# Reshaping a minibinder against a DUF1033 protein

Our target is a DUF1033 domain-containing protein from Nosocomiicoccus ampullae, possibly just one domain of it. The site we are looking at combines exposed aromatic side chains, a lysine and several aspartates. Every structure and outcome here is a computer prediction, with nothing measured at the bench.

The target sequence: MYEIVIITADYEGWWLFDEWREDVTLSHTFDNYETMKLKYDQIYKSLEDKYPSIKRGKYNIPAFFSCCEIEYCDDCDDDMQIYHSLVVLKDKKVIEIN

Our starting binder, 86 residues long: SKEERRKLAKENREYIEEVMEMLKKMAKEDLDEDDRQEANFIIKKVNKLAASLKNAKKSKKLRKRLERFVKRFKEDVAEDKARRAQ

The two are predicted to dock like this:
Amino acid sequence: MYEIVIITADYEGWWLFDEWREDVTLSHTFDNYETMKLKYDQIYKSLEDKYPSIKRGKYNIPAFFSCCEIEYCDDCDDDMQIYHSLVVLKDKKVIEIN
Amino acid sequence: SKEERRKLAKENREYIEEVMEMLKKMAKEDLDEDDRQEANFIIKKVNKLAASLKNAKKSKKLRKRLERFVKRFKEDVAEDKARRAQ
């Protein structure tokens, strides 16, 4: 069971805080790797076309962003960069995708 | 109250020292690039908390958020050590 999610938050998605599913804005599930990978590549291309900047962290998770997408973070009392992070899970565990 | 603000500032200063000591110990363990990126991020948040110690409302918020990042960082480093131990 594979799942592709986008975490949209004022933190990069590789942090994977206990409540990270509350920040998911897109979720797709798949029975096999090959159909998952096709959809992953489509989503990756879409994010790459939409957002000019990317950084990577744990599990090779890409966090896509635009310097113009900043929101006030009440918890930080500061303006914070918004990231769209593309994450893949296998059997509810985060996995690395090439 | 003034006493409550002093107590909070002291507790946060002690937490900052604890986090910085943890980072110092972990730096000696030859962190991988991803863990080093997380450590550098935590240092930035520590500095922000340290600059805000006199503001009780802001420092409470910053401390709570920093605690979340520190917890994940410790787990990430522990996972990496377990993986390398083979």

The binder's second and third helices lie across the target's Trp15 and Phe17, with target Lys58 on one side and an acidic stretch, Asp74 to Asp78, on another. Each round alters the running best, initially this design. Substitutions always belong to the binder, and I label target residues as such.

## Round 1: Glu79→Phe

Glu79, in helix 3, hydrogen-bonds to target Tyr59. Glu79→Phe appears highly detrimental to predicted binding. The variant has no reliable docked position. Phenylalanine cannot make that bond, though the lost charge or added bulk could matter instead.

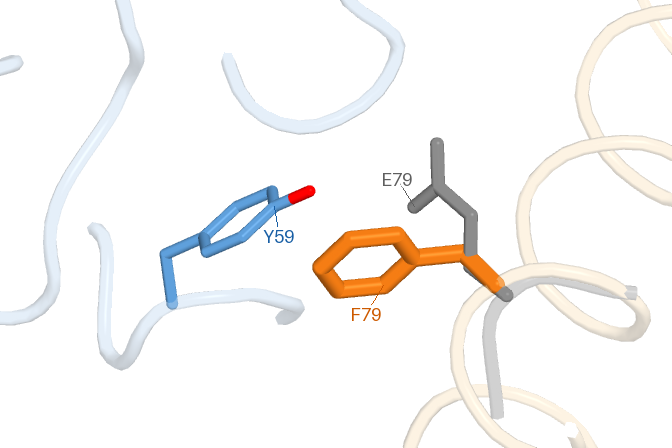
Glu79→Phe near target Tyr59, overlaid on the earlier pose, with the old side chain gray, the new one orange and target residues blue. These views use one predicted model apiece and draw its polar contacts as dashes; some don't hold up in repeat predictions, and the text doesn't count them.

## Round 2: Asp35→Asn, Glu38→Phe, Phe69→Met

In helix 2, Asp35 forms a salt bridge with target Lys58, and Glu38 rests against target Trp15. Phe69, in helix 3, touches target Tyr11, Trp15 and Phe17. This variant is predicted to bind far worse. Its placement becomes uncertain, and we cannot separate the lost charges from the rearranged rings.

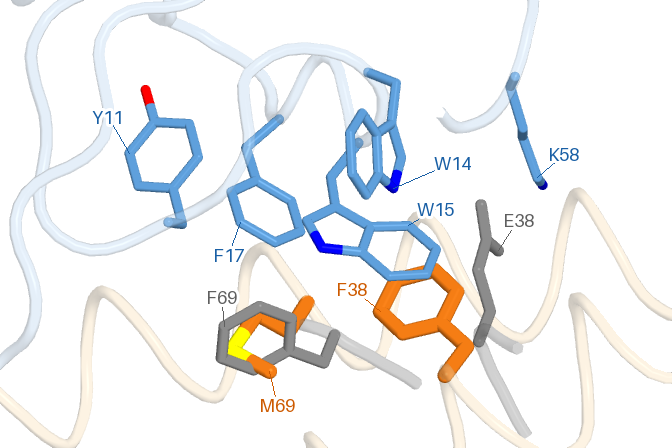
Phe69→Met and Glu38→Phe near target Tyr11, Trp15, Phe17 and Lys58.

## Round 3: Asp34→Ile, Asp76→Phe

Asp34, in helix 2, lies against target Gly57 and Lys58; Asp76, in helix 3, also touches that lysine. The variant's predicted affinity comes out ahead of the running best, so we keep both substitutions.

Ile34 retains the same neighbors, while Phe76 reaches target Trp15, Lys58 and Tyr59. Binder Glu38 gains contact with the lysine, and Gln37 loses a hydrogen bond to the target backbone. Neither aspartate formed a salt bridge, so nonpolar groups plausibly suit the lysine's hydrocarbon stem and nearby rings better. We cannot divide the credit.

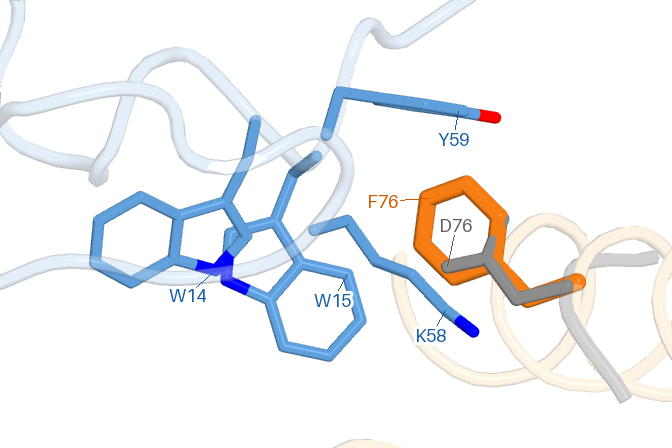
Asp76→Phe among target Trp14, Trp15, Lys58 and Tyr59.

## Round 4: Lys54→Ala

Lys54 sits in a binder loop and has no consistent target partner. Lys54→Ala appears very damaging to modelled binding. No dependable complex emerges, and the contacts do not explain why.

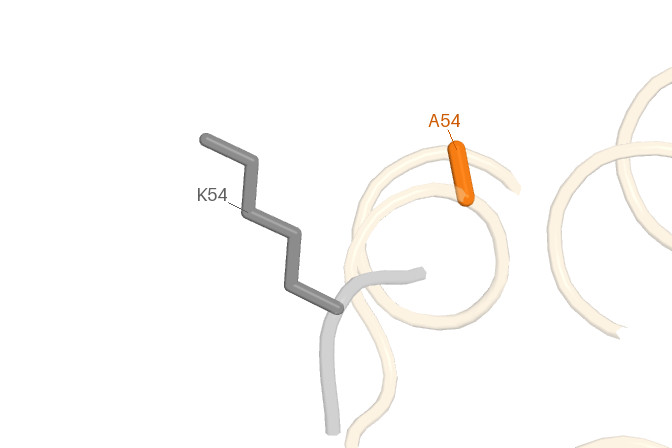
Lys54→Ala overlaid on the earlier pose, with no target residue near enough to draw.

## Round 5: Phe69→Arg, Phe73→Arg

Phe69 now rests on target Trp15 and Phe17, while Phe73, a helical turn along, only grazes the tryptophan. We expect this variant to bind much worse. Its docking is unresolved. Putting charges in place of rings may spoil the nonpolar interface or the binder's own packing.

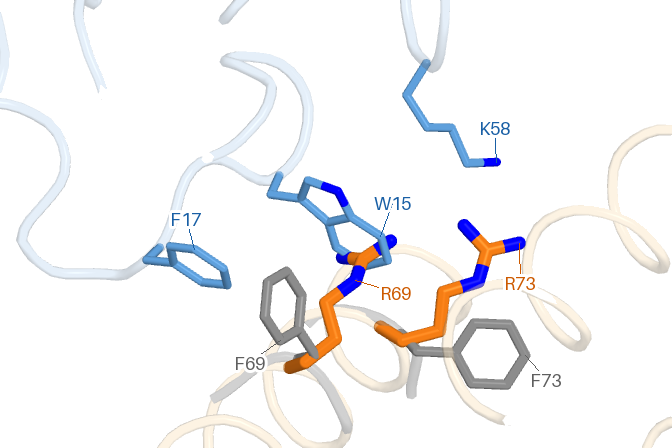
Phe69→Arg and Phe73→Arg overlaid on the earlier pose, near target Trp15, Phe17 and Lys58.

## Round 6: Phe69→Gln, Arg72→Gln

Alongside Phe69, Arg72 lies against target Trp15, Leu16 and Phe17, hydrogen-bonding to the backbone of the first two. Computed affinity comes out far behind the running best. There is no trustworthy arrangement to inspect, but glutamines would supply neither the ring nor arginine's reach and charge.

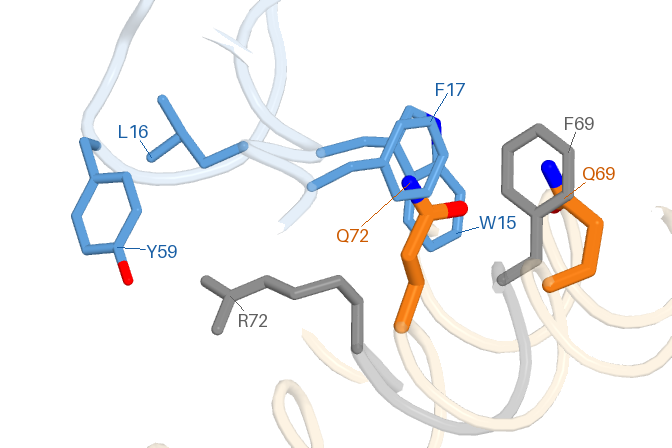
Arg72→Gln and Phe69→Gln overlaid on the earlier pose, near target Trp15, Leu16 and Phe17.

## Round 7: Phe69→Met

Now Phe69 changes alone, at its contact with target Trp15 and Phe17. Phe69→Met appears strongly detrimental to predicted binding. The binder finds no clear seat. Since methionine is also hydrophobic, the position probably needs a flat, rigid ring. This substitution could by itself account for round 2.

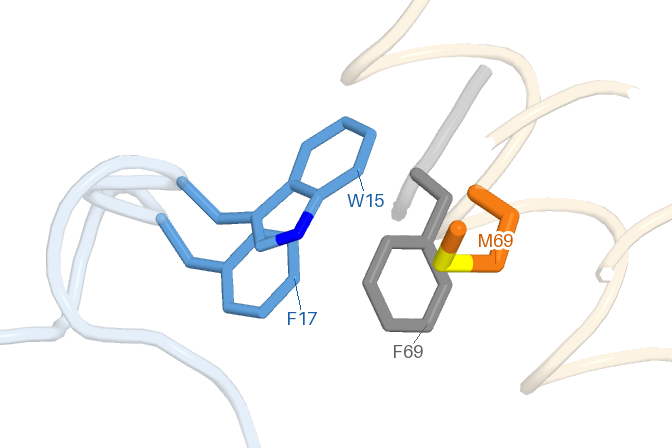
Phe69→Met overlaid on the earlier pose, beside target Trp15 and Phe17.

## Round 8: Arg72→Lys, Phe76→Tyr, Glu79→Asp

These conservative swaps involve Arg72's bonds to the target backbone, Phe76's packing against target Trp15, Lys58 and Tyr59, and Glu79's bond to that tyrosine. The variant is predicted to bind far worse. Its orientation is uncertain. Formal charge is preserved, so shape or hydrogen-bond geometry probably matters, though we cannot say where.

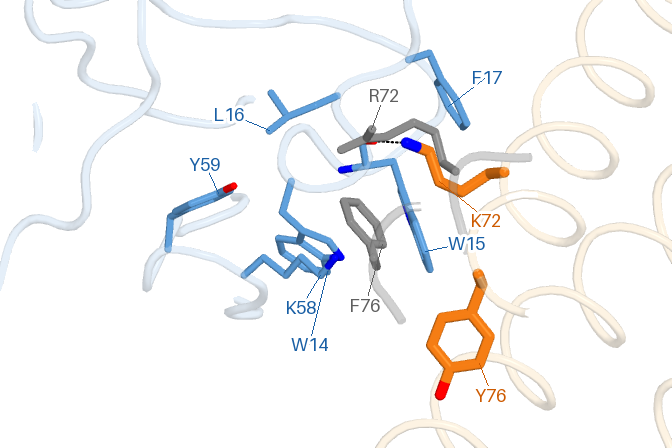
Arg72→Lys and Phe76→Tyr near target Trp15, Leu16, Phe17, Lys58 and Tyr59.

## Round 9: Glu38→Lys, Phe41→Leu

Both helix 2 residues touch target Trp15, and Glu38 also meets target Lys58. Modelled affinity falls well behind the running best. No convincing complex forms. Repulsion between the new lysine and the target's is one possibility, but the leucine's effect is not isolated.

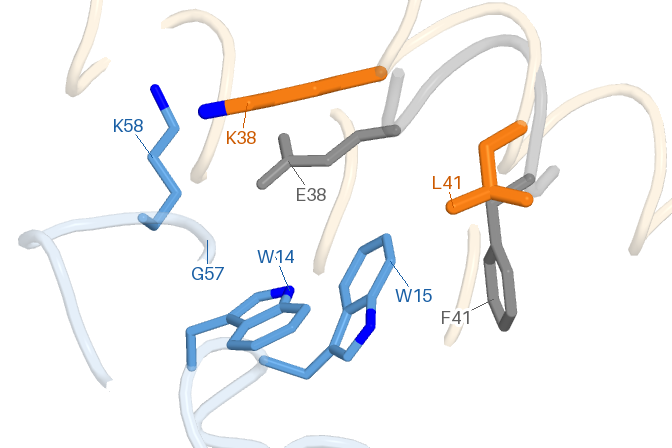
Phe41→Leu and Glu38→Lys overlaid on the earlier pose, near target Trp15, Gly57 and Lys58.

## Round 10: Phe69→Tyr

We return to Phe69, against target Trp15 and Phe17. Phe69→Tyr appears beneficial to predicted binding, and it joins the running best.

Tyrosine keeps both aromatic partners, supporting our inference about a ring. Binder Arg68 gains a salt bridge to target Asp10, Arg65 loses its bond to that residue's backbone, and contacts along the acidic stretch shuffle. The hydroxyl shows no hydrogen bond to the target, so its benefit may be indirect.

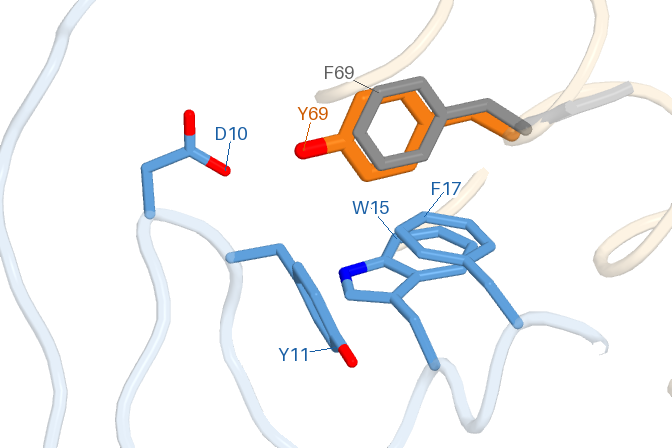
Phe69→Tyr beside target Asp10, Tyr11, Trp15 and Phe17.

## Round 11: Ile34→Phe, Lys57→Glu, Tyr69→Phe

Ile34 touches target Lys58, Lys57 in helix 3 pairs with target Asp75, and Tyr69 covers target Trp15 and Phe17. This variant is expected to bind much worse. It lacks a well-defined position. Earlier designs docked with Phe69, so suspicion falls on the extra bulk at 34 or the new acid facing an aspartate.

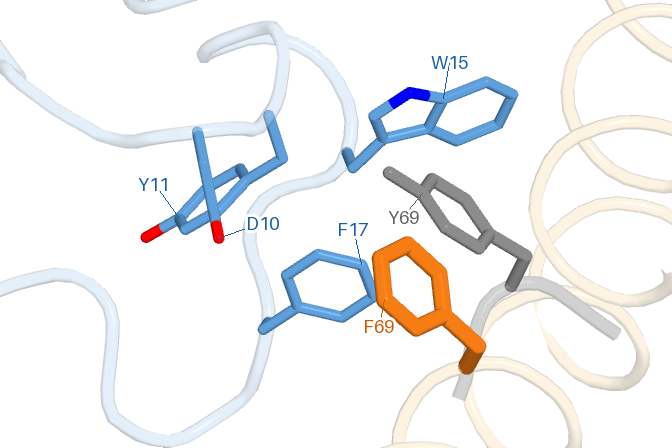
Tyr69→Phe beside target Asp10, Tyr11, Trp15 and Phe17.

## Round 12: Asp32→Asn, Lys54→Gly, Arg68→Gln

In the binder's loops, Asp32 just brushes target Lys58 and Lys54 has no regular partner. Arg68, in helix 3, pairs with target Asp10 and touches Phe17. Predicted affinity comes out behind the running best.

Gln68 still touches target Phe17, now joined by binder Arg65, but loses the salt bridge. Neither Asn32 nor Gly54 holds a target contact. The missing charges may contribute, although changing Lys54 alone has already proved costly in the predictions.

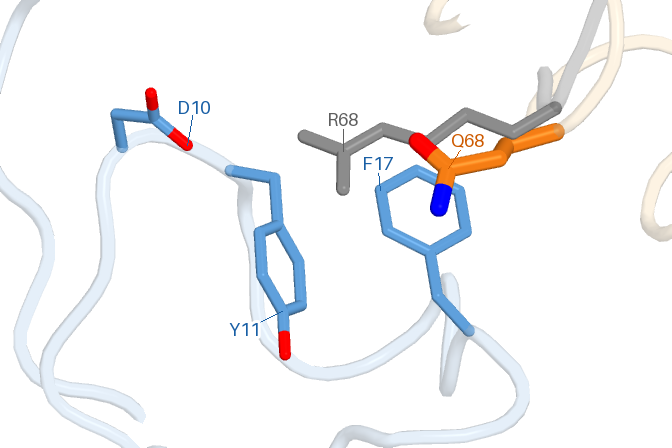
Arg68→Gln near target Asp10, Tyr11 and Phe17.

## Round 13: Lys45→Leu, Tyr69→Phe, Phe76→Asn

Lys45, in helix 2, forms a salt bridge with target Asp78, while Tyr69 and Phe76 both press on target Trp15. Together the substitutions appear severely detrimental to computed binding. Docking becomes unreliable. Losing the ring at 76 and the charge at 45 could each play a part.

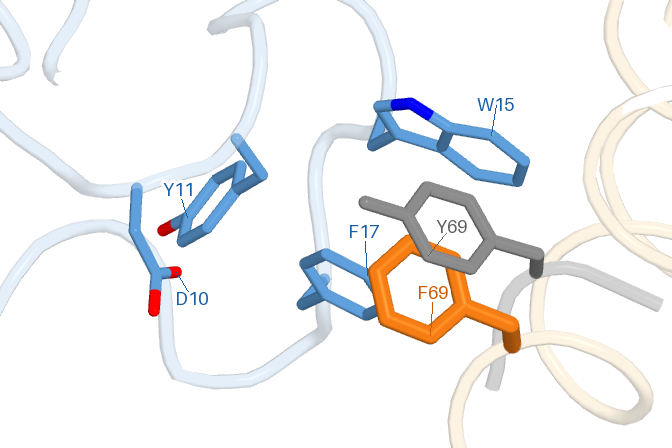
Tyr69→Phe with target Asp10, Tyr11, Trp15 and Phe17.

## Round 14: Arg72→Phe

Arg72 currently touches target Trp15 and Phe17 and hydrogen-bonds to the tryptophan's backbone. The Arg72→Phe variant is predicted to bind far worse. No clear binding mode remains. With the glutamine- and lysine-containing variants, this suggests a need for arginine's flat, charged tip, which can both pack and donate hydrogen bonds.

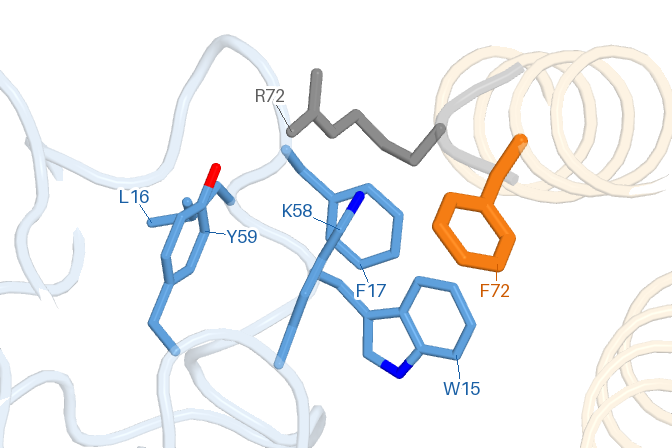
Arg72→Phe near target Trp15, Leu16, Phe17, Lys58 and Tyr59.

## Round 15: Leu62→Thr

Leu62, in helix 3, leans on target Asp78. The variant's modelled affinity comes out about even, so we retain leucine. Threonine only skims target Asp77, suggesting that a large hydrophobic side chain adds little at this acidic edge.

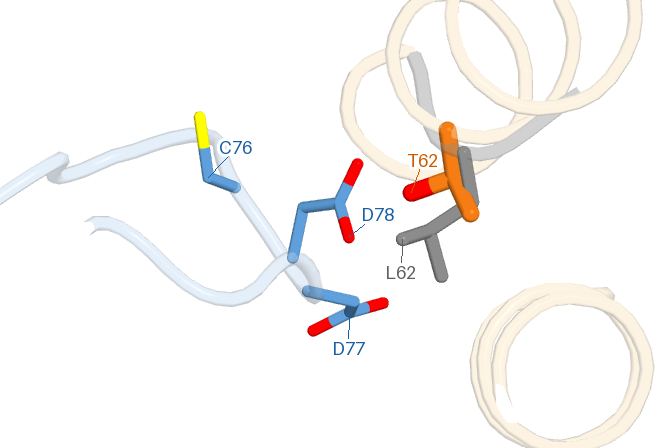
Leu62→Thr near target Cys76, Asp77 and Asp78.

## Round 16: Lys2→Glu, Glu38→Met, Ser52→Leu

Lys2, in helix 1, and Ser52, in helix 2, have no lasting target contacts. Glu38 lies against target Trp15 and Lys58. These substitutions appear beneficial to predicted binding, and all three carry forward.

Met38 keeps the same partners, Leu52 lightly touches target Cys76, and Glu2 stays clear. A flexible, uncharged chain plausibly suits the tryptophan and lysine stem, though its contribution is not isolated. Binder Arg68's salt bridge to target Asp10 and Glu79's bond to target Tyr59 both disappear, so neither seems essential.

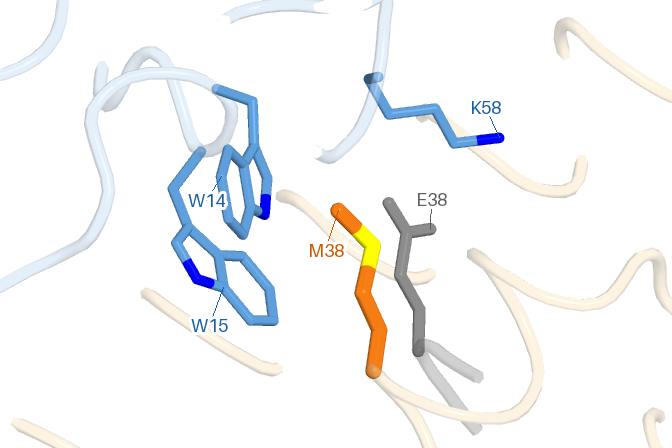
Glu38→Met beside target Trp14, Trp15 and Lys58.

## Round 17: Lys10→Glu, Phe41→Val, Ala50→Leu

Lys10, in helix 1, and Ala50, in helix 2, have no steady hold on the target; Phe41 touches target Trp15. This variant is predicted to bind better, and it becomes the running best.

Val41 still meets the tryptophan, so a ring seems optional here. Glu10 and Leu50 remain off the interface. Binder Lys48 gains contact with target Asp77, while Lys45 loses its salt bridge to target Asp78 and binder Lys58 leaves target Asp75. These contacts do not clearly explain the gain.

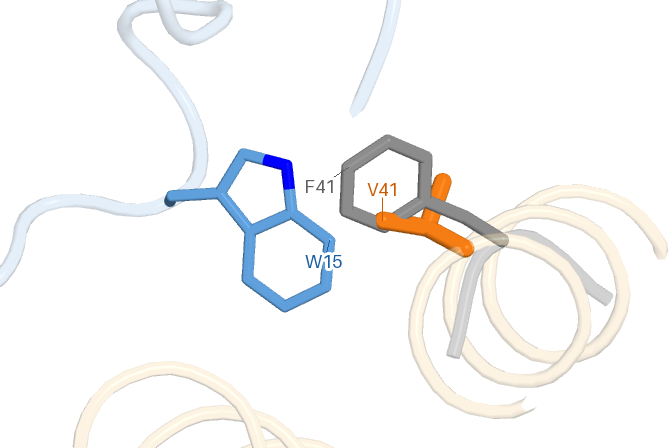
Phe41→Val beside target Trp15.

## The resulting design

The overall best combines rounds 3, 10, 16 and 17. It has a confidently modelled interface and is predicted to bind far better than the start.

Its sequence: SEEERRKLAEENREYIEEVMEMLKKMAKEDLDEIDRQMANVIIKKVNKLLALLKNAKKSKKLRKRLERYVKRFKEFVAEDKARRAQ

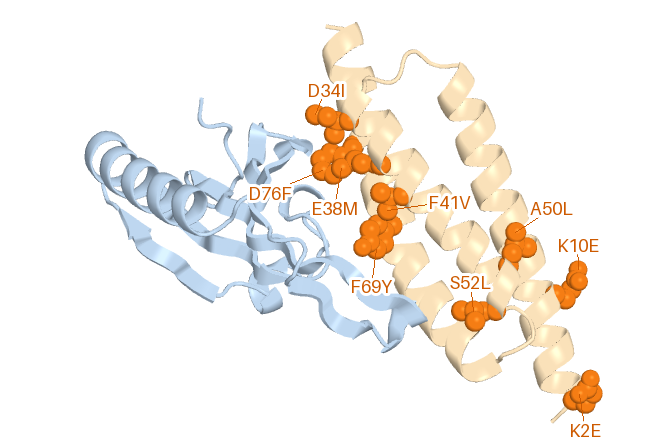
The final complex, target pale blue and binder pale orange, with side chains that differ from the start as orange spheres.

## What this target wants

The predictions favor surrounding target Trp15 and Phe17. On the binder, that means an aromatic ring at 69, preferably tyrosine, and arginine at 72 to reach the target backbone. Phe76, Met38 and Val41 complete the packing around the tryptophan, and Ile34 covers the target's Gly57 and Lys58, although these four arrived only in combinations.

Around that center, the predictions favor complementary charges. Binder Asp32, Asp35 and Asp80 pair with target Lys58. Binder Lys48, Lys58 and Lys61 meet the acidic stretch, while Arg65, Arg68 and Lys71 pair with target Asp10, Glu19 and Asp18, respectively.

They disfavor losing the ring at 69, replacing Arg72, putting phenylalanine at 79 or, for unexplained reasons, changing Lys54. Placing like charges face to face also looks risky, though that evidence comes only from combined substitutions.